Scientist: The target is a DUF3553 domain-containing protein: MATKKRLSYRLDRLPVIYPFNRRADNNIQLGDLVYYGPSPEYYGIGEVVRCVEGHCIVDFRGTGMLNIEKDALAMKYLIPIHKLNLGHILKST

The starting design is a 66-residue minibinder: GLPISPREAETFLSLIEQLAAFFSAQGRRRGFERYVEMLARDPNMARYVRVNEREIREIPRFLFEQ

Predicted complex (target, then binder):
Amino acid sequence: MATKKRLSYRLDRLPVIYPFNRRADNNIQLGDLVYYGPSPEYYGIGEVVRCVEGHCIVDFRGTGMLNIEKDALAMKYLIPIHKLNLGHILKST
Amino acid sequence: GLPISPREAETFLSLIEQLAAFFSAQGRRRGFERYVEMLARDPNMARYVRVNEREIREIPRFLFEQ
Repeated sequence: MATKKRLSYRLDRLPVIYPFNRRADNNIQLGDLVYYGPSPEYYGIGEVVRCVEGHCIVDFRGTGMLNIEKDALAMKYLIPIHKLNLGHILKST
Repeated sequence: GLPISPREAETFLSLIEQLAAFFSAQGRRRGFERYVEMLARDPNMARYVRVNEREIREIPRFLFEQ
């Protein structure tokens, strides 16, 4: 049974975060587990295996909807799992 | 009230399920467990691990076992 409150957190997987809502500190490091903020289900969760100017090579291991293994993504789209601020993202109370 | 809202706790569980799926794709149950241990020590995440400890403990059985 869905309460009104459970409907408001309808995040079946991971929170959708667009670059303009992302925190300004771009603190992604090798080995971090990350996801693609604008469409988390497309790639799933991946591990950062290389960082170059403004981009990271991320190994998603084919776990997302698109079955992408490694891909190069701009850091501004990447969301590190351990740095999620769930209270801020959900905003509410 | 709770230090963590129910909505936050449920969102965290969804996150943990996705992490478990990531490690499960490689058969790496211990990798998942070690990552959760790291989160349990992380100042930002430790409280979420604590309030969801029971549910998190059950996830490996659902994903790594039949």

How does it sit?

Colleague: Every structure and outcome here comes from prediction, and nothing is measured. The binder's first helix lays L15, L19, F22 and F23 across a hydrophobic surface formed by target L14, L33, I45 and I81. Its second helix and the following loop meet the target around H82.

Scientist: Binder Y35, in helix 2, rests on target L33, while loop residue D42 grazes target H82. Is Y35L/D42N harmful or helpful?

Colleague: Harmful, the prediction suggests. No reliable pose emerges, so contacts cannot explain why.

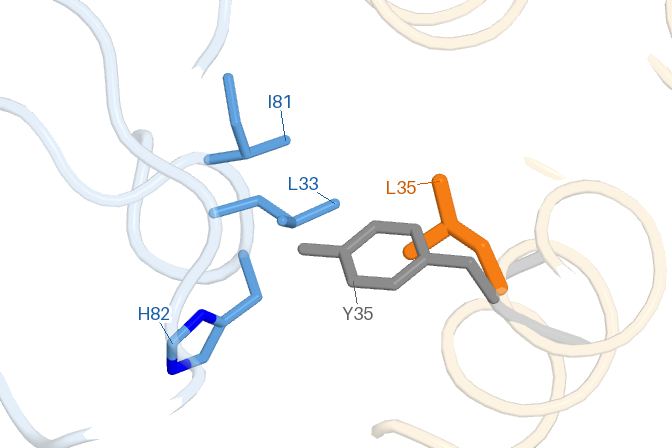
Y35L is laid onto the starting pose near target L33, I81 and H82, with the old side chain gray, the new orange and target residues blue. The close-ups each come from a single predicted structure, whose polar contacts are dashed; the description keeps to bonds found in a majority of the models.

Scientist: In helix 1, E8 hydrogen-bonds to the backbone of target G87, and A21 has no steady contact. Is binding lost with E8D/A21G?

Colleague: Yes, predicted binding declines. The pose is uncertain, though both replacements could destabilize the helix.

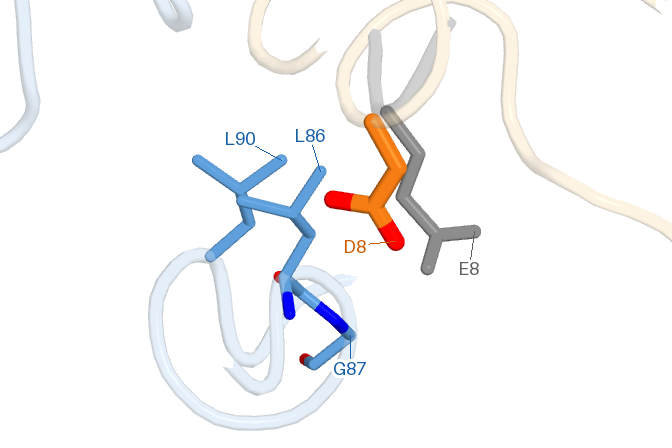
E8D is overlaid on the starting pose beside target L86, G87 and L90.

Scientist: T11 skims target P15, L86 and L90, and L19 sits against target I45 and I81. Assess whether T11M/L19W damages binding.

Colleague: It does; modelled binding suffers. Tryptophan may be too bulky, but there is no dependable pose to check.

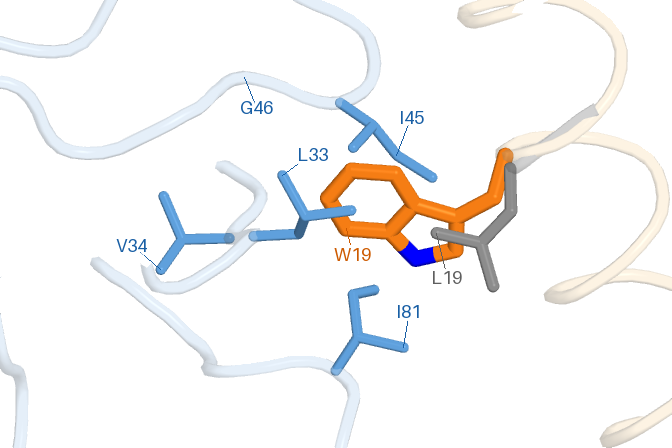
L19W is overlaid on the starting pose near target L33, I45 and I81.

Scientist: F22 touches target L33, I45 and R61, while M38, in helix 2, brushes target H82. Does F22Y/M38N weaken or strengthen the grip?

Colleague: Weakens it, by prediction. The placement is too uncertain to explain the loss.

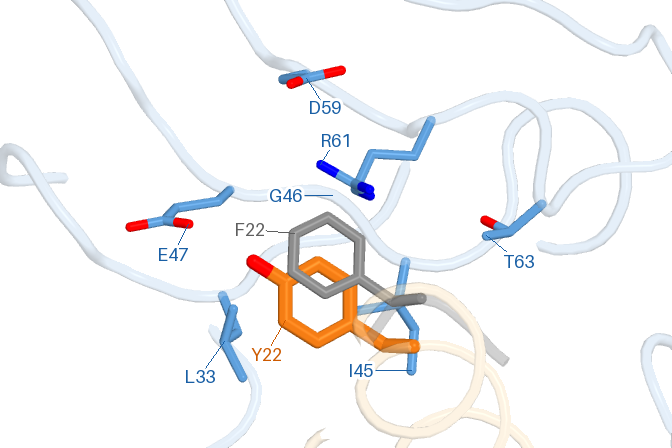
F22Y is shown with target L33, I45 and R61.

Scientist: D42 only just reaches target H82, and L63, in helix 3, has no steady partner. True or false: D42E/L63Y would boost affinity.

Colleague: True, predicted affinity rises greatly, and this variant becomes the reference on which replacements build. E42 lies against target H82 and forms a salt bridge with K83, while Y63 makes no steady contact. Glutamate's extra reach plausibly helps, though neither replacement is tested alone.

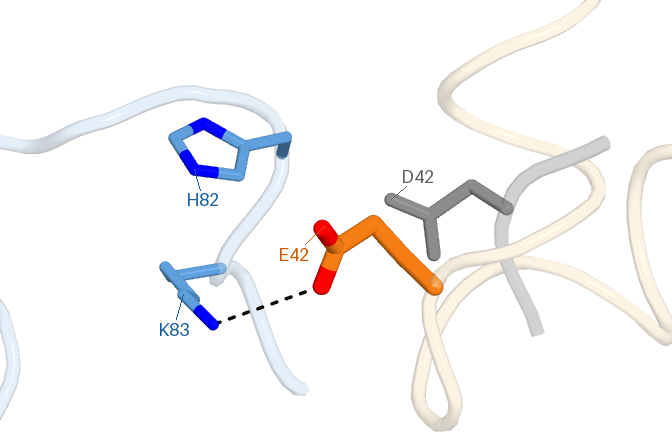
D42E is shown with target H82 and K83.

Scientist: E42 holds those contacts, while I59, in helix 3, has no lasting ones. Is E42H/I59Q harmful or helpful?

Colleague: Very harmful, the model suggests. H42 still touches target H82 but lacks the salt bridge. Losing the negative charge may matter, and Q59 might disturb the binder's own packing.

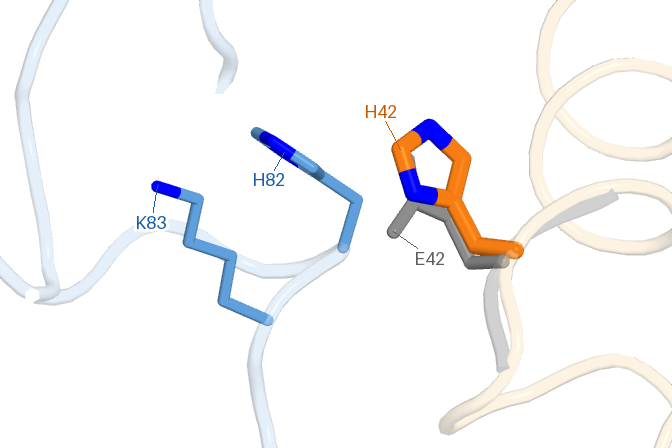
E42H appears beside target H82 and K83.

Scientist: L13 leans on target Y9, and E42 pairs with target K83. Is binding lost with L13Y/E42N?

Colleague: Yes, predicted binding falls sharply. Y13 leaves target Y9, and N42 trades the salt bridge for a hydrogen bond to the backbone of target H82. Either loss could contribute.

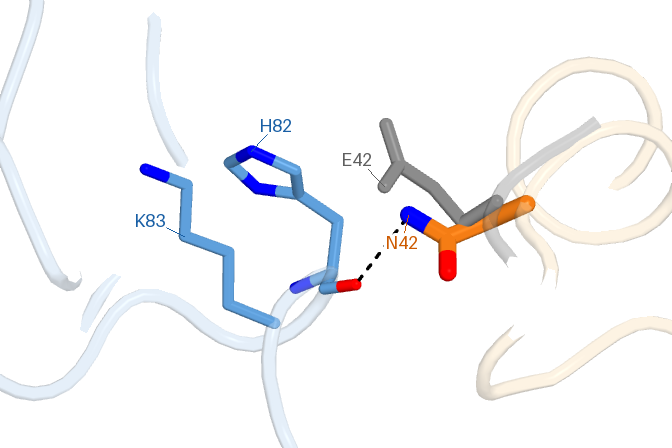
E42N appears beside target H82 and K83.

Scientist: F22 covers target L33 and I45, and E55, in helix 3, grazes target Y9. Assess whether F22M/E55K damages binding.

Colleague: It does; computed binding suffers. M22 keeps both partners and K55 has none, while binder L13 and Q18 lose their packing against target Y9 and L14. A flexible chain may fill this patch less well than a ring.

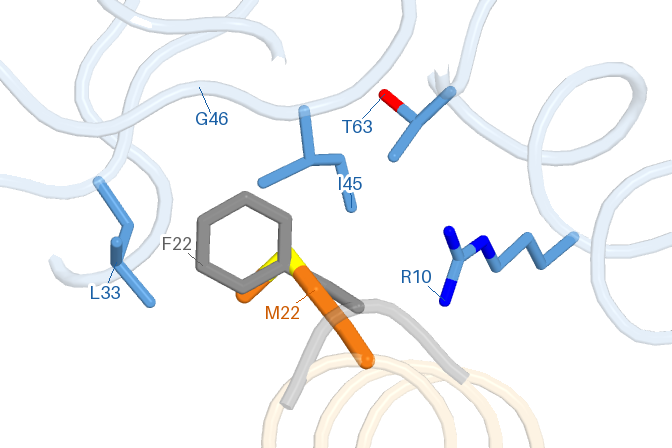
F22M is shown with target L33, I45 and G46.

Scientist: F12 brushes target L86, and Q18 rests on target L14. Does F12Y/Q18F weaken or strengthen the grip?

Colleague: Weakens it greatly, in the prediction. Y12 meets target L86 and F18 reaches target L7 and I45, but the binder shifts, and its F22 and F23 lose hydrophobic contacts. The ring at 18 may displace the helix.

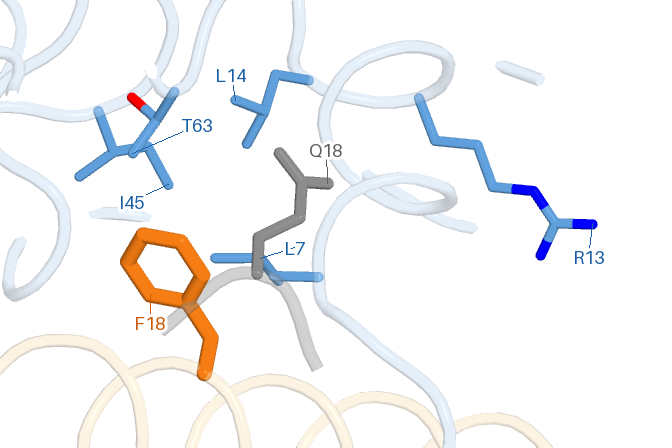
Q18F is shown with target L7, L14 and I45.

Scientist: L19 now lightly touches target L33, I45 and I81, and M38 lies against target H82. True or false: L19I/M38R would boost affinity.

Colleague: False; expected affinity goes down. I19 contacts target L33, and R38 gains a salt bridge with target D32 and a hydrogen bond to H82. Packing lost elsewhere, at target Y9 and I81, may outweigh these gains.

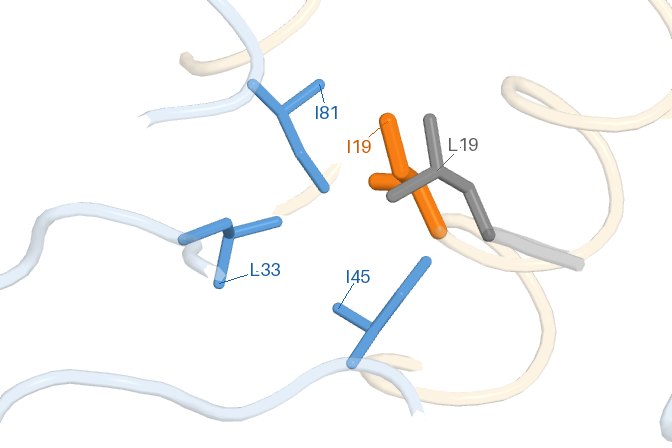
L19I appears with target L33, I45 and I81.

Scientist: Q26, in helix 1, touches target R61, while G31, in helix 2, has no steady contact. Is Q26R/G31E harmful or helpful?

Colleague: Neither, apparently, in the model, so the reference stays. R26 forms a salt bridge with target D59 and hydrogen-bonds to the backbone of D59 and R61. Repulsion from target R61 and the loss of binder E42's salt bridge may offset that.

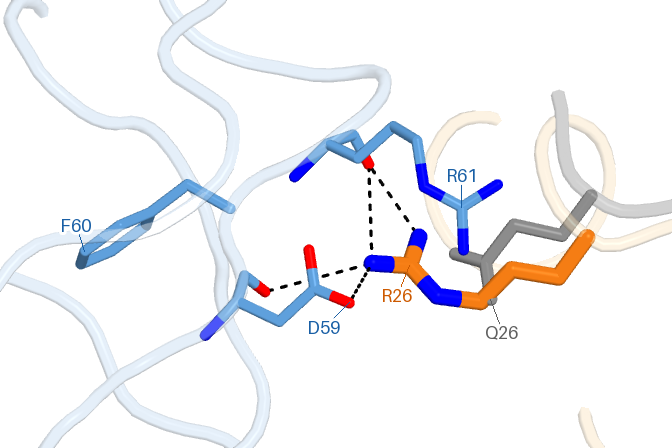
Q26R is shown with target D59, F60 and R61.

Scientist: Q18 contacts target L14, and Y35 contacts target L33, I81 and the H82 backbone. Is binding lost with Q18W/Y35E?

Colleague: Yes, predicted binding drops steeply. W18 spreads over target L7, L11, I45 and T63, while E35 keeps only target L33. Tryptophan may crowd binder F22 off target I45, and a charge probably suits the hydrophobic patch poorly.

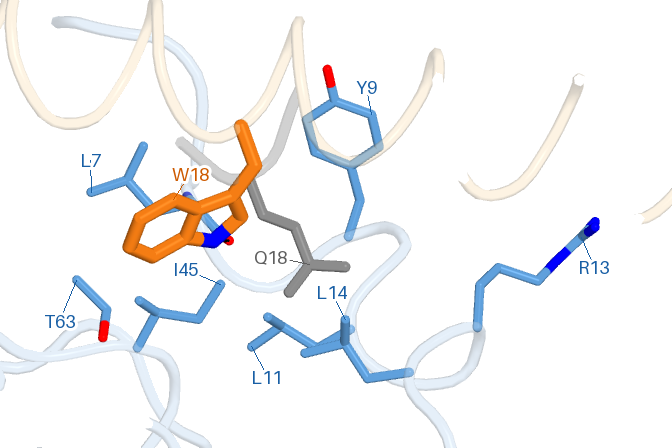
Q18W is shown with target L7, L11, L14 and I45.

Scientist: L15 sits on target L14 and I81, and Q26 on target R61. Assess whether L15I/Q26R damages binding.

Colleague: It doesn't; predicted binding improves, making this the reference. I15 keeps target L14, and R26 again engages target D59 and R61, while E42's salt bridge goes. Since Q26R/G31E is level, either I15 helps or E31 masks a benefit from arginine.

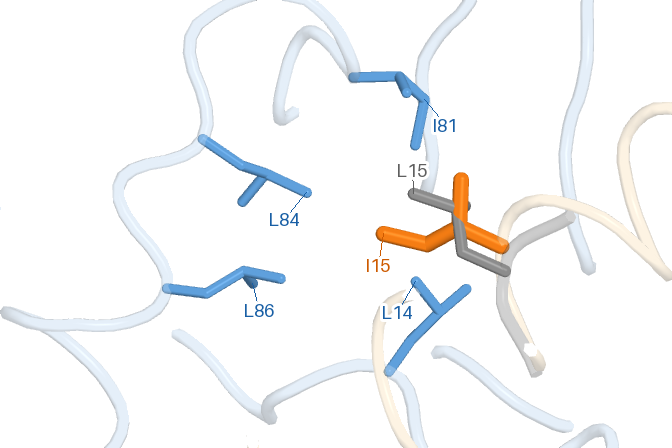
L15I appears with target L14, I81, L84 and L86.

Scientist: E10, in helix 1, forms a salt bridge with target R13, and E42 rests on target H82. Does E10L/E42D weaken or strengthen the grip?

Colleague: Weakens it severely, as computed. L10 touches target R13 without pairing charges. D42 moves to target K83, and binder M38 and L39 also leave target H82. Both lost charge and shorter reach may count.

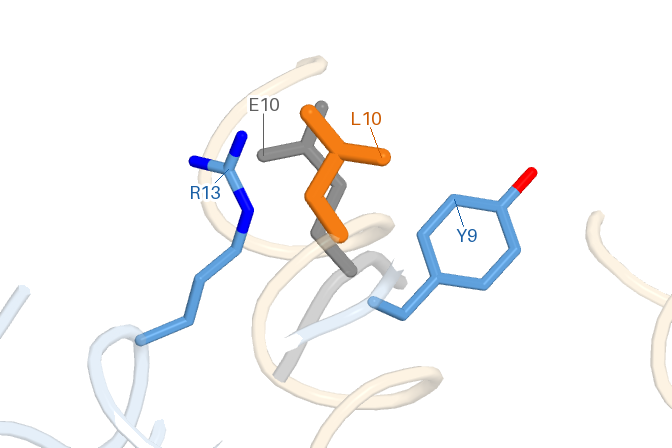
E10L is shown with target Y9 and R13.

Scientist: E8 contacts target L86, L90 and the G87 backbone, and F22 covers target L33, G46 and E47. True or false: E8S/F22Y would boost affinity.

Colleague: False; predicted affinity goes down. Y22 adds a hydrogen bond to target E47, but S8 hardly reaches its partners, and E10's salt bridge disappears. Serine may be too short.

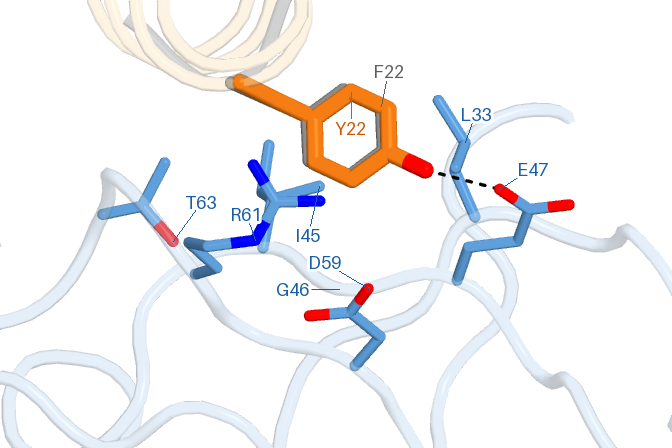
F22Y appears with target L33, G46 and E47.

Scientist: Q18 hydrogen-bonds to the backbone of target L11 and, like L19, touches target I45. Is Q18W/L19F harmful or helpful?

Colleague: Very harmful, by prediction. W18 reaches target L7 and Y9, and F19 adds target L33 and I81, but the hydrogen bond goes and the binder moves. The rings probably overfill the interface.

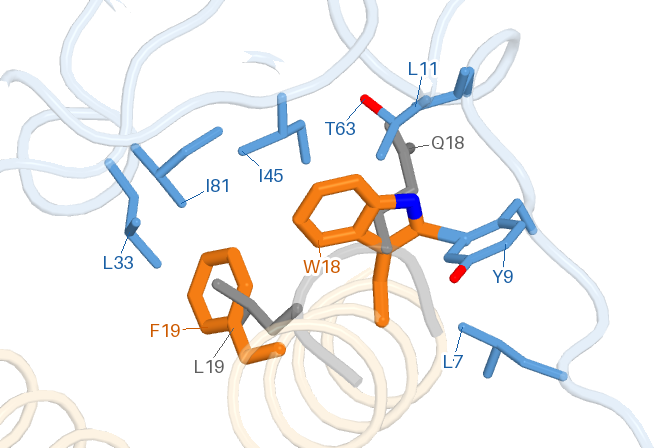
Q18W/L19F is shown with target L7, L11, L33, I45 and I81.

Scientist: Y35 lies against target L33 and I81, and loop residue N44 against target N85. Is binding lost with Y35S/N44T?

Colleague: No, predicted binding is preserved, and the reference stays. S35 only skims target L33, while T44 hydrogen-bonds to the backbone of target L84. Either the ring is dispensable or the gains compensate.

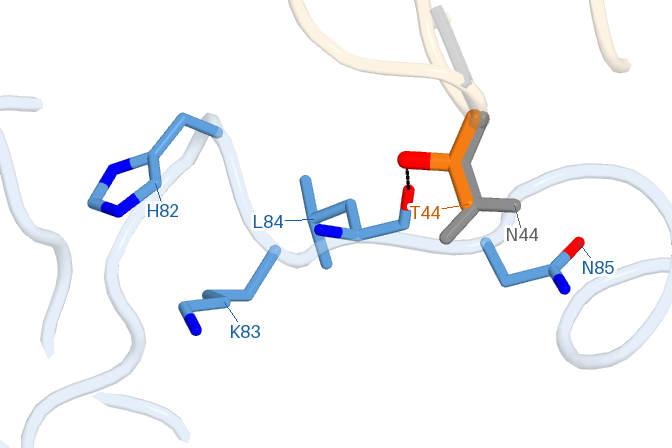
N44T appears with target L84 and N85.

Scientist: I15 touches target L14, and loop residue R28 grazes target E47. Assess whether I15V/R28L damages binding.

Colleague: It does; modelled binding suffers badly. V15 keeps target L14, L28 has no steady partner, and binder R7 and E8 lose contacts along target L86 to L90. The local contacts hardly explain so large a drop.

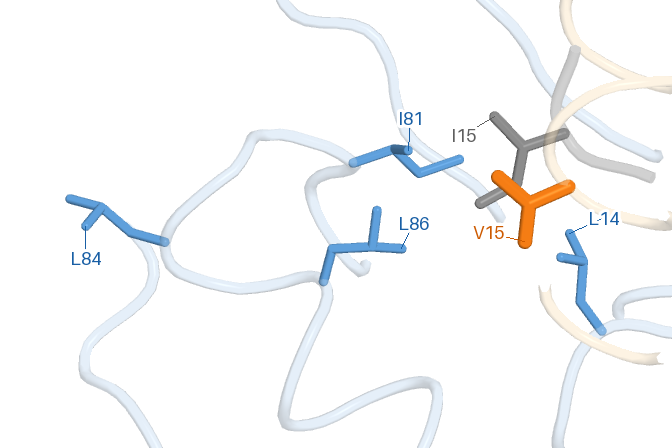
I15V is shown with target L14, I81 and L86.

Scientist: E10 pairs with target R13, and Y63 brushes target K4 and R6. Does E10D/Y63Q weaken or strengthen the grip?

Colleague: Weakens it, the prediction says. D10 keeps the salt bridge but not the packing, Q63 has no steady contact, and binder I59 and F62 leave target Y9 and L7. Tyrosine may help seat helix 3.

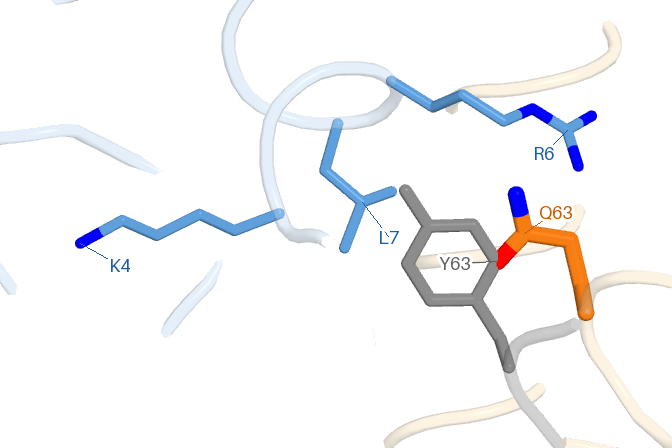
Y63Q appears with target K4, R6 and L7.

Scientist: Which design comes out best overall?

Colleague: The one carrying L15I/Q26R/D42E/L63Y, predicted to bind far better than the start, with a confidently modelled interface: GLPISPREAETFLSIIEQLAAFFSARGRRRGFERYVEMLAREPNMARYVRVNEREIREIPRFYFEQ

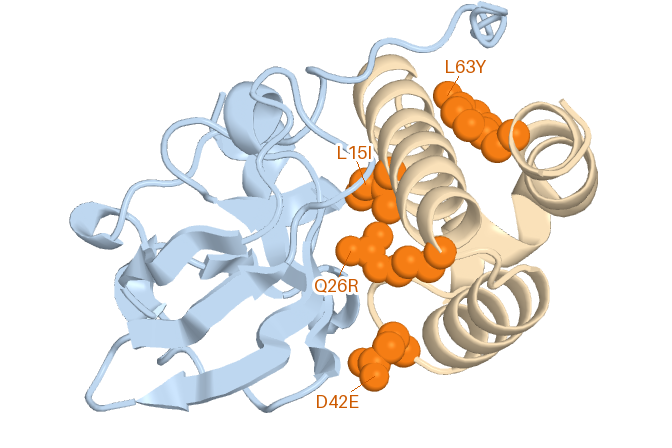
The final complex shows the target in pale blue and the binder in pale orange, with side chains that differ from the start as orange spheres.

Scientist: What does this target want from a binder?

Colleague: The predictions favor a first helix with I15, L19, F22 and F23 on the hydrophobic surface around target L14, L33 and I45. Around these they favor long polar side chains: binder E8 at target G87, E10 at target R13, Q18 at target L11 and R26 at target D59. In the loop they favor glutamate at 42, beside target H82, even without its salt bridge.

They disfavor aromatic rings at binder positions 18 and 19, shorter side chains at 8 and 10, and replacing F22 or E42. Because the replacements come in pairs, each preference remains an inference.